# Nanobody variants against a Sel1 repeat family protein

The target is a Sel1 repeat family protein from Alphaproteobacteria.

Target sequence: MRKPVVIGGMIVAAQMWGISAACAGPWEDGMAAYNRGDYVPAIRLFRPLAETGNARAQHLVGVMYRKGQGVARNSARAFMWLSLAARRGDARARAELQQVSQAMSPQEISQASEMAQACEASNYRACEY

Starting nanobody, numbered sequentially like the target: EVQLVESGGGVVQPGGSLRLSCAASGFTFSDYIMYWYRQAAGIERELIASILRSGTIFYVDSVKGRFTISRDNSENTMYLQMNSLRAEDTGLYYCASSKNSGGLSYSKDEEYWGQGTLVTVSS

Predicted complex (target, then binder):
């Protein structure tokens, strides 16, 4: 439950009992959807965050591609997003990247690694190969 | 001694076409991901297309269907065919490259840039 934001004697009226506040961010909304199993809304909220370099979002988008949550299962995209999160220091992404790579051929890993490098070089604008 | 040299820029009318080339030397071209960037006046340089070693291609939405990236590894050259040119396509066009050896092992020290070729779309 998020606390209301008070600005100069005016209360942001988007706060309601037991409901996400208007100042709740896309991460919080995405996590709420994810935890409910509403995976299509969840990945729709996480993908823009991943594209700004948010490592937690990159990790979750990678997991969602690995499991097929809200998107078709795709090991190459899972590898790409997990490797990007791992490069930014996400320890869970490093462990999951090893797991994903065990299910991939060397050729698939090489291509997914190229996808990750191109995505990073473009400041996460060229990530949907 | 790495060089990326763009050519093919020029002045063209709206609706016209240009073909840009990026000639590479000083590295094993087939080991590199290749990119086209463009920079309009007063704007940050932006990626417009990339082509992986496998030949897999990405385009930004603003050029999809109008631009075609390709590479010829035997000639160490990447191309950008630009059709249906618009005034907003005006800018400096840069090729760039980055080496990928698989996995997480890549470094910005293996990134290279050309000096750019100017494309002007004016009536």
């Amino acid at each position: 439950m998020r606390k209301p934001v008070v600005i100069g004697g005016m209360i942001v009226a988007a706060q309601m009992w037991g409901i996400s506040a208007a100042c709740a961010g896309p991460w919080e909304d995405g996590m709420a959807a994810y935890n409910r199993g509403d995976y299509v809304p969840a990945i729709r909220l996480f993908r823009p965050l991943a594209e700004t370099g948010n490592a937690r979002a990159q990790h979750l988008v990678g997991v969602m591609y690995r499991k097929g949550q809200g998107v078709a299962r795709n090991s190459a995209r899972a590898f790409m997003w997990l490797s990007l999160a791992a490069r930014r220091g996400d320890a869970r992404a490093r462990a999951e990247l090893q797991q994903v790579s065990q299910a991939m051929s060397p050729q698939e890993i090489s291509q997914a690694s190229e996808m990750a490098q191109a995505c990073e070089a473009s400041n996460y604008r060229a990530c949907e190969y | 001694e790495v060089q990326l040299v763009e050519s093919g820029g020029g002045v063209v009318q709206p609706g016209g076409s240009l073909r840009l080339s990026c000639a590479a030397s000083g590295f094993t071209f087939s080991d590199y991901i290749m990119y086209w960037y463009r920079q309009a006046a007063g704007i940050e340089r932006e990626l417009i297309a990339s082509i992986l070693r496998s030949g897999t291609i990405f385009y930004v939405d603003s050029v999809k269907g109008r631009f075609t990236i390709s590479r010829d590894n035997s000639e160490n050259t990447m191309y950008l065919q630009m059709n249906s040119l618009r005034a907003e396509d005006t800018g400096l066009y840069y090729c760039a490259s980055s080496k990928n050896s698989g996995g997480l092992s890549y470094s910005k020290d293996e990134e290279y840039w050309g000096q750019g070729t100017l494309v002007t779309v004016s009536s």

All structures and binding effects described here are computed, not measured.

## CDR1, CDR2 and CDR3 around target E114

What is the impact of I33→D on the binding strength of this nanobody?

Prediction: Binding strength decreases sharply. In CDR1, the binder's I33 rests against target E114 and Q117. With aspartate there, no reliable complex is predicted. The change probably costs nonpolar packing while placing a negative charge beside the target's acidic E114. The starting design remains the incumbent, the best design so far and the basis of the next variant.

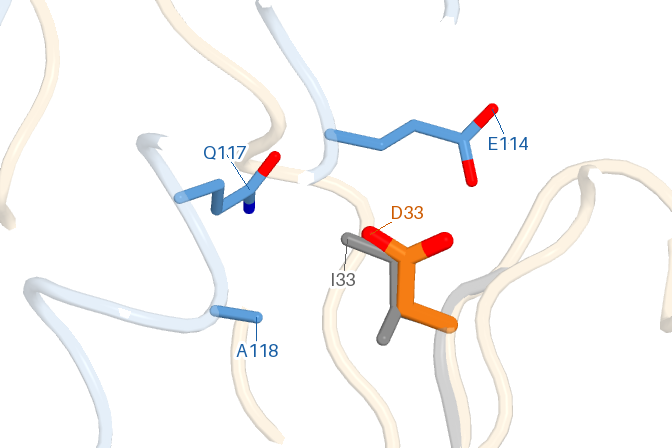
I33→D laid onto the incumbent's pose near target E114, Q117 and A118, with the old side chain gray, the new one orange and target residues blue. Each close-up shows one of several predicted models, with close polar atoms joined by dashes; the text goes by what most predictions agree on, which may be fewer bonds.

L52→V/K99→T: keep or toss, binding-wise?

Prediction: Toss; binding worsens greatly. The incumbent's L52, in CDR2, lies against target E114 and Y129, while its K99, in CDR3, hydrogen-bonds through the backbone to target Q117. The variant has no dependable binding arrangement. Valine may be too short to fill leucine's place, and threonine's branching may disturb the CDR3 backbone, but their effects cannot be separated.

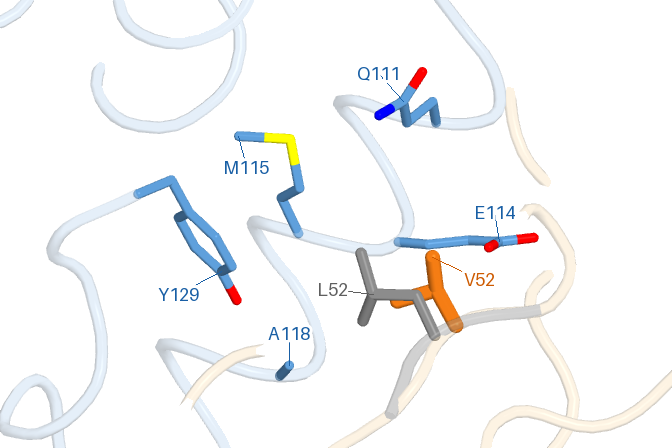
L52→V among target Q111, E114, M115, A118 and Y129.

Is binding lost with L52→F/Y106→R?

Prediction: Yes, binding declines steeply. The binder's Y106, in CDR3, hydrogen-bonds to target R87 and E120 and presses against R87 and Q117. Arginine removes that ring and could be repelled by target R87, while phenylalanine could crowd the binder's L52 site. Either might be responsible, and the variant's placement is too uncertain to decide.

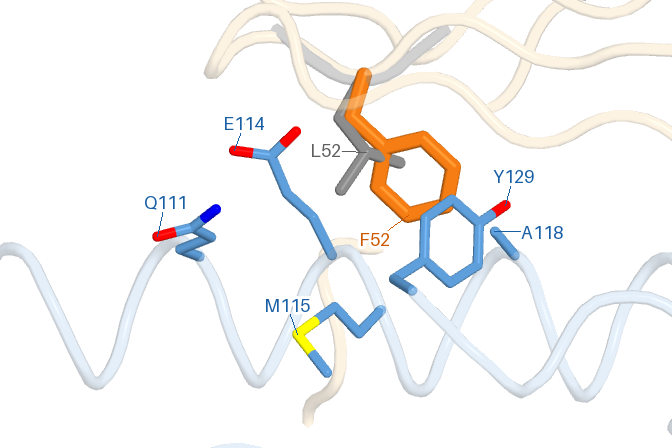
L52→F laid onto the incumbent's pose beside target E114, M115 and Y129.

True or false: compared with the incumbent, R53→Y/G102→L changes binding very little?

Prediction: False; binding deteriorates severely. In CDR2, the binder's R53 hydrogen-bonds to target S110 and holds target E114 through a salt bridge, packing and a backbone hydrogen bond. Its G102, in CDR3, only grazes target S113. No convincing complex emerges for the pair. Tyrosine cannot form the salt bridge, and leucine may restrict a loop shape that glycine permits.

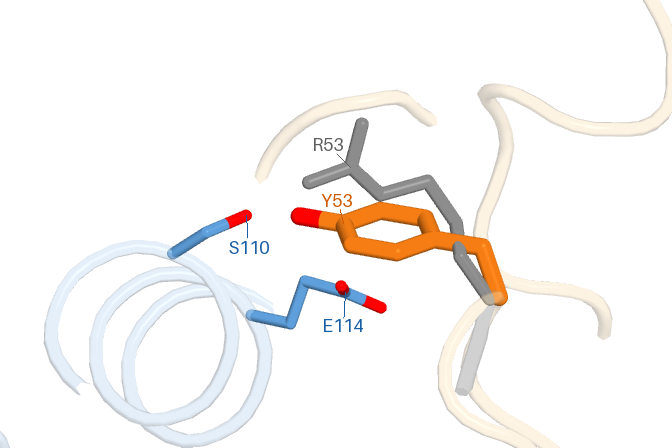
R53→Y laid onto the incumbent's pose next to target S110 and E114.

How does R53→Y alone affect binding strength?

Prediction: Binding strength decreases. Again the binder cannot be placed with confidence. A rigid, neutral ring seems a poor substitute for a flexible polar chain beside target S110 and E114. The decline is smaller than with R53→Y/G102→L, suggesting that leucine at binder position 102 adds its own penalty, at least in that pairing. The starting design is still the incumbent.

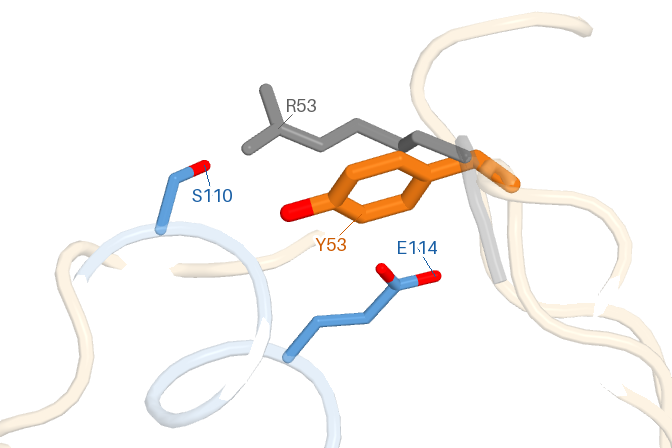
R53→Y with target S110 and E114.

## CDR3 near target R87 and E120, with changes in CDR2

Y106→W: keep or toss, binding-wise?

Prediction: Keep; binding improves. The binder's W106 retains a hydrogen bond to target E120 and packing against R87 and Q117, and it extends that packing to target A116 and E120. Its hydrogen bond to target R87 now comes from the backbone. The larger ring system probably covers these two helices more fully while still offering a hydrogen-bond donor. W106 is carried forward.

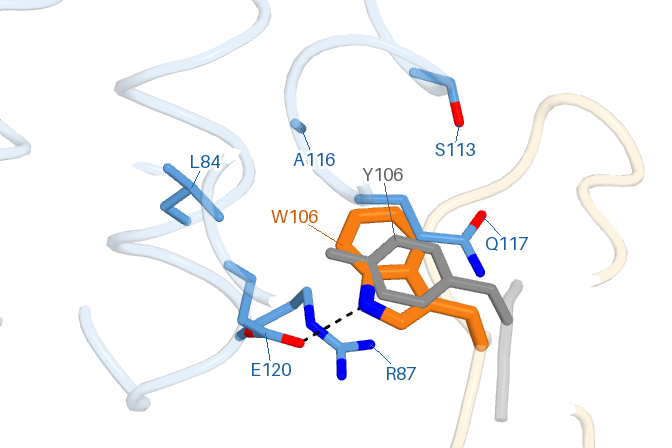
Y106→W among target R87, A116, Q117 and E120.

Is binding lost with K108→R/E110→P?

Prediction: No, it is gained. Neither original CDR3 residue has a lasting contact with the target. The new R108 lies against target E120 and hydrogen-bonds to N123 and Y124 in a target loop, although it also approaches the like charge of target R88. The binder's P110 makes no steady contact.

Elsewhere, binder L47 gains packing with target A121, binder S50 and L52 lose contacts with target Y129, and binder K99 loses its bond to target Q117. Arginine's reach and multiple donors offer a plausible explanation, but proline may also help by stiffening the loop. Both changes enter the incumbent.

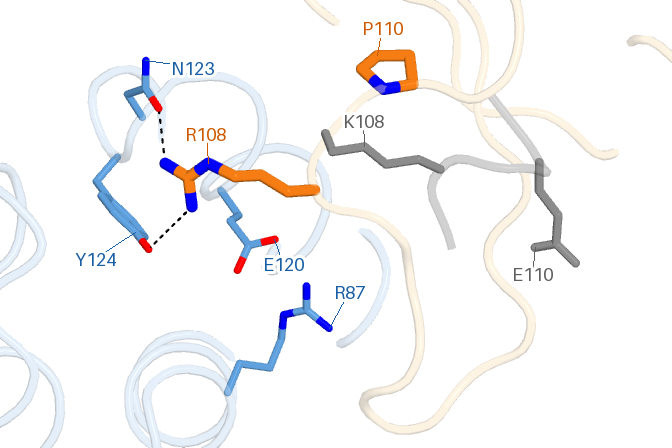
K108→R/E110→P near target R87, E120, N123 and Y124, with the previous binder laid onto the new pose.

True or false: R53→K/W106→Y leaves the incumbent's binding nearly unchanged?

Prediction: False; binding deteriorates. The binder's K53 keeps the salt bridge to target E114 but lacks the hydrogen bond to target S110. Its Y106 packs broadly, reaching target S83 and L84, and hydrogen-bonds to S83 instead of E120. Several contacts elsewhere shift too. The earlier advantage of tryptophan suggests that the reversal contributes, though lysine may share the cost. The incumbent keeps R53 and W106.

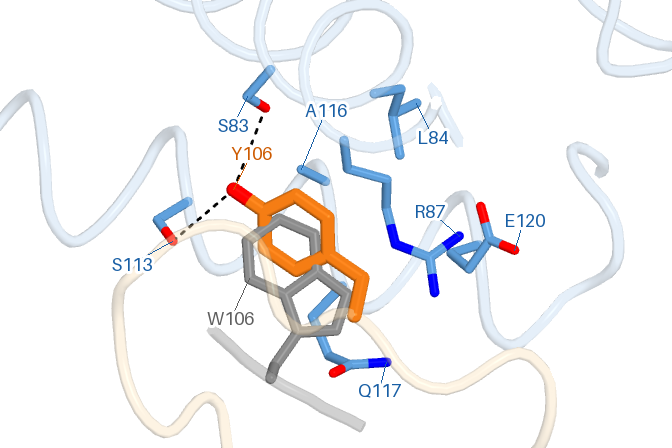
W106→Y among target S83, L84, R87, Q117 and E120.

## CDR2 near the target's C-terminal loop, with changes in CDR3

What does Y59→W do to binding strength?

Prediction: Binding strength is essentially unaffected. In CDR2, the binder's Y59 has no persistent target contact, and W59 merely brushes target R125 and A126. The hydrogen bond from framework Y37 to the backbone of target A121 disappears, as does the close approach of binder R108 to target R88. Extra ring area apparently offers little at this edge, and Y59 stays.

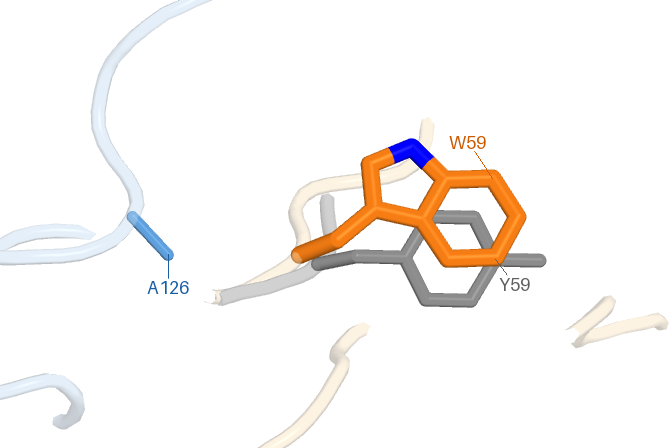
Y59→W beside target A126.

S50→A/R108→Y: keep or toss, binding-wise?

Prediction: Toss; binding worsens. Binder position 50, in CDR2, only skims target A118 as either serine or alanine. The binder's Y108 still meets target E120 but lacks arginine's hydrogen bonds to target N123 and Y124. The bond from binder Y37 to target A121 also goes. Losing the loop bonds may outweigh any relief of repulsion from target R88, although alanine's effect is not isolated.

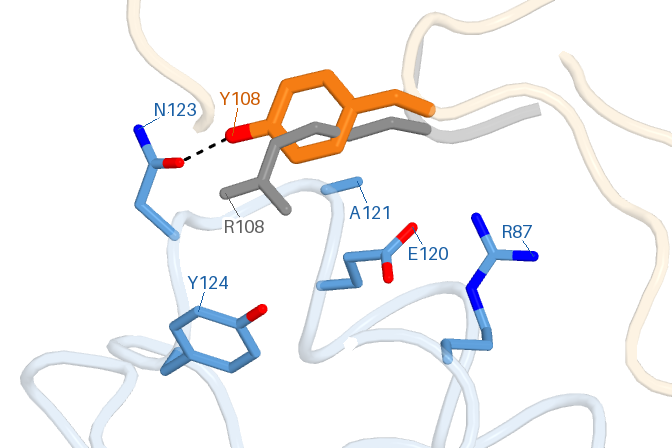
R108→Y near target E120, A121, N123 and Y124.

Is binding lost with F58→V/W106→R?

Prediction: Yes, binding falls a long way. The incumbent's F58, in CDR2, sits against target A126 and Y129, while its W106 covers target R87, A116 and Q117. Removing both aromatic side chains leaves no trustworthy model of the complex. Arginine may again be unwelcome beside target R87, but valine's share of the loss is unknown.

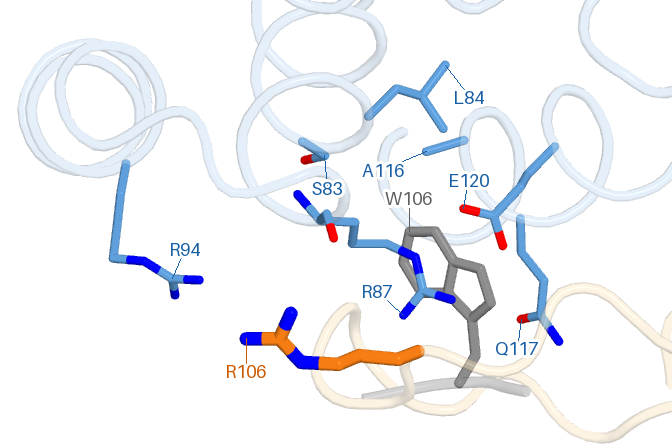
W106→R laid onto the incumbent's pose among target R87, A116, Q117 and E120.

True or false: compared with the incumbent, S105→Y/W106→L changes binding very little?

Prediction: False; binding deteriorates greatly. In CDR3, the binder's S105 has only glancing contact with target R87, against which its neighbor W106 packs. The variant finds no reliable placement. Leucine is hydrophobic but lacks tryptophan's flat face and its donor for target E120, and the added tyrosine may crowd the loop. Moving the aromatic bulk one position along does not appear to compensate.

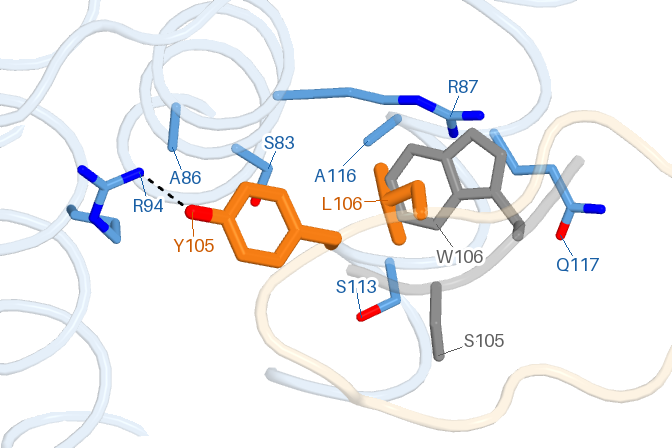
S105→Y/W106→L near target S83, R87, A116 and Q117.

What is the impact of F58→P/D109→T on binding strength?

Prediction: Binding strength increases. The binder's P58 meets target A126 and Y129, as phenylalanine does, and CDR3 position 109 has no steady target contact before or after. Binder L104 gains packing against target R87, while binder Y37 loses its bond to target A121. These contacts do not clearly explain the gain; altered loop shape or the removal of a negative charge might contribute. Both changes are carried forward.

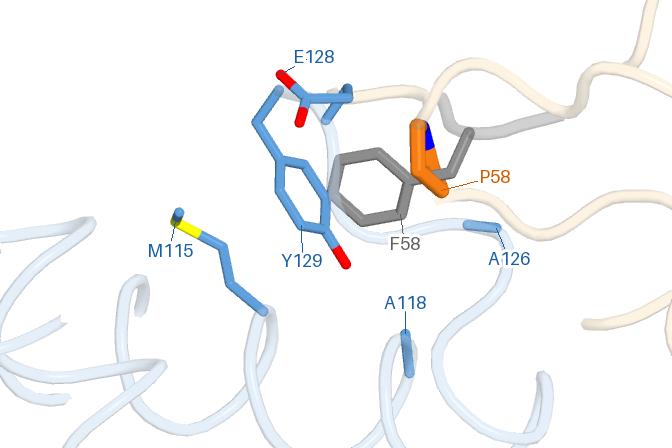
F58→P beside target M115, A126, E128 and Y129.

## CDR2 and CDR3 along the target helix bearing S113

G102→H/W106→G: keep or toss, binding-wise?

Prediction: Toss; binding worsens drastically. Histidine adds bulk where the binder's G102 just reaches target S113. Glycine at binder position 106 removes the whole side chain that spans target R87, A116 and Q117 and bonds to E120. No dependable complex is predicted. The missing ring is a likely cause, though histidine could also distort CDR3.

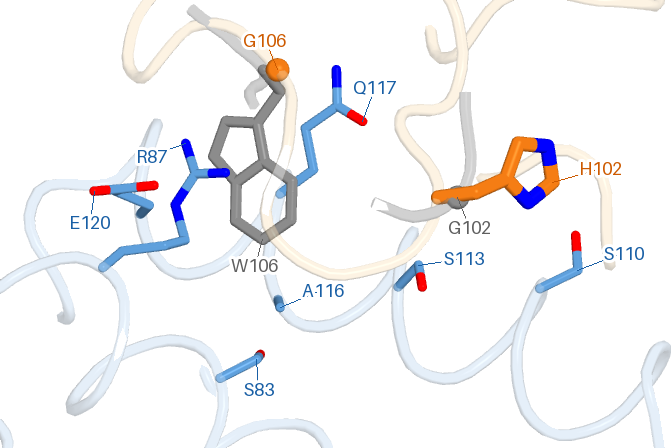
G102→H/W106→G near target R87, S113, Q117 and E120.

Is binding lost with R53→Q/N100→S?

Prediction: No, it is roughly preserved. The binder's Q53 retains packing and a backbone hydrogen bond with target E114, but gives up the salt bridge and the bond to target S110. In CDR3, N100's hydrogen bonds to target S113 and Q117 give way to a bond from S100 to target E114.

Neighbors may compensate: the backbones of binder K99 and S101 now bond to target Q117 and S113, respectively. Binder Y37 also regains its bond to target A121, while binder L104 loses packing with target R87. The salt bridge thus seems dispensable in this combination. The incumbent is unchanged.

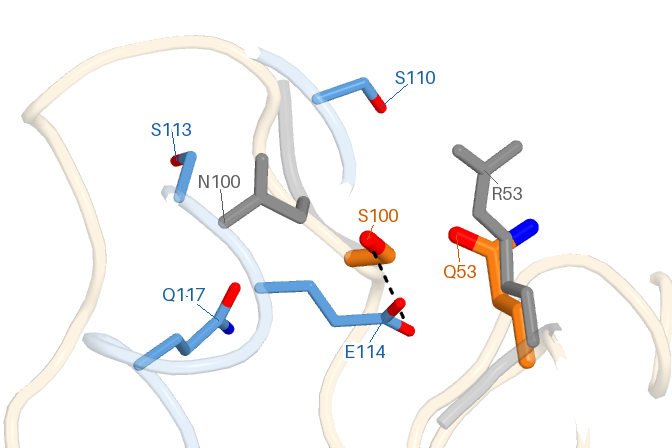
R53→Q/N100→S with target S110, S113, E114 and Q117.

True or false: S54→Q/Y59→I makes little difference to the incumbent's binding?

Prediction: True. Both positions lie in CDR2. The binder's longer Q54 settles against target Q111, which serine hardly reaches. The incumbent's Y59 now shares a backbone-to-backbone hydrogen bond with target E128, whereas I59 only grazes target A126. The gain and loss may cancel, or both may be minor. Neither change is retained.

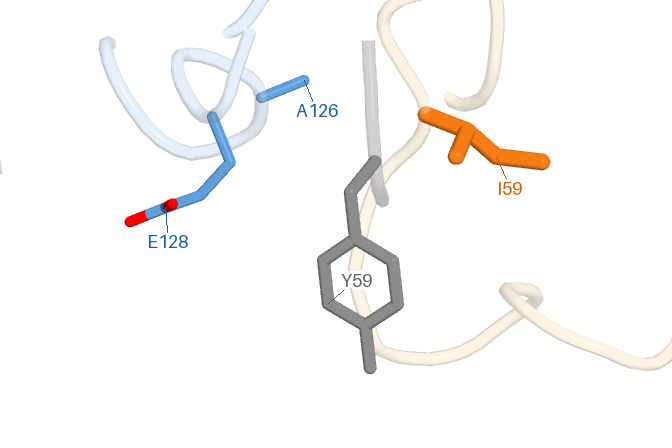
Y59→I beside target A126 and E128.

How does N100→S/W106→Q affect binding strength?

Prediction: Binding strength decreases sharply. The binder's S100 again trades asparagine's bonds to target S113 and Q117 for a bond to E114. Its Q106 packs only against target Q117, losing tryptophan's contacts with R87, A116 and E120. Because N100→S is tolerated alongside R53→Q, the loss of tryptophan is the likelier cause, although neither change is tested alone.

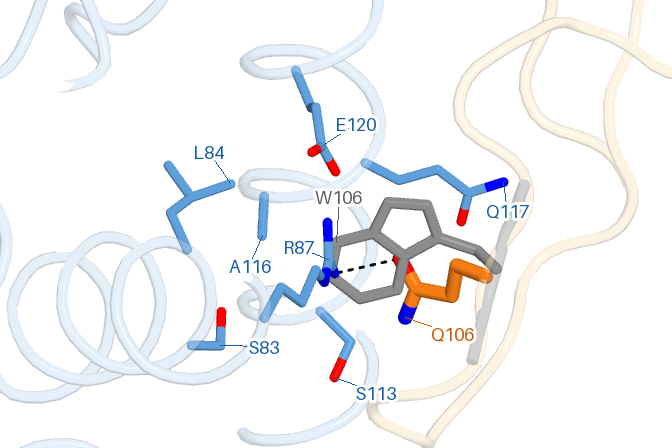
W106→Q among target R87, A116, Q117 and E120.

## The interface as a whole

The best design carries F58→P/Y106→W/K108→R/D109→T/E110→P. It is predicted to bind far better than the starting nanobody, with a confidently modelled interface.

Final sequence: EVQLVESGGGVVQPGGSLRLSCAASGFTFSDYIMYWYRQAAGIERELIASILRSGTIPYVDSVKGRFTISRDNSENTMYLQMNSLRAEDTGLYYCASSKNSGGLSWSRTPEYWGQGTLVTVSS

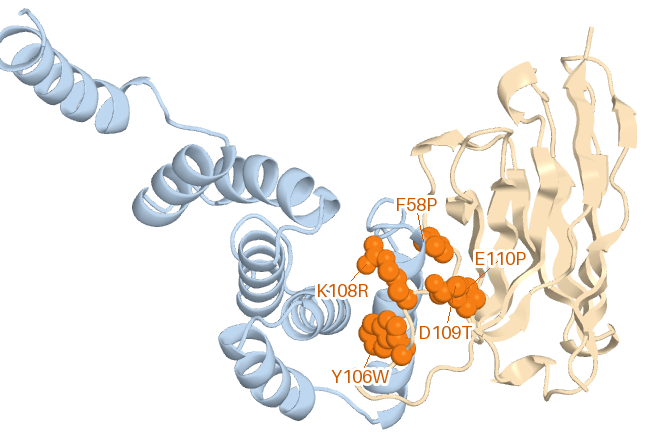
The whole final complex, with the target pale blue, the binder pale orange and side chains that differ from the start shown as orange spheres.

The predictions most clearly favor a large aromatic side chain with a hydrogen-bond donor at binder position 106, facing target R87, A116, Q117 and E120. Tryptophan outperforms tyrosine, and every variant with a nonaromatic residue there fares far worse, though each carries a second change. At binder position 108, they favor arginine reaching target E120 and N123, a gain that comes together with P110. The binder's P58, paired with T109, suggests that target A126 and Y129 do not require an aromatic partner.

Around target E114, the favored binder keeps hydrophobic I33 and L52, a long, flexible polar residue at 53 and a small hydrogen-bonding residue at 100. Binder positions 54 and 59 appear more tolerant. The predictions argue against aspartate at 33, tyrosine at 53 and removal of the ring at 106. Less directly, because the evidence comes from paired changes, they also discourage resizing L52, adding bulk at G102 and replacing R108 with tyrosine.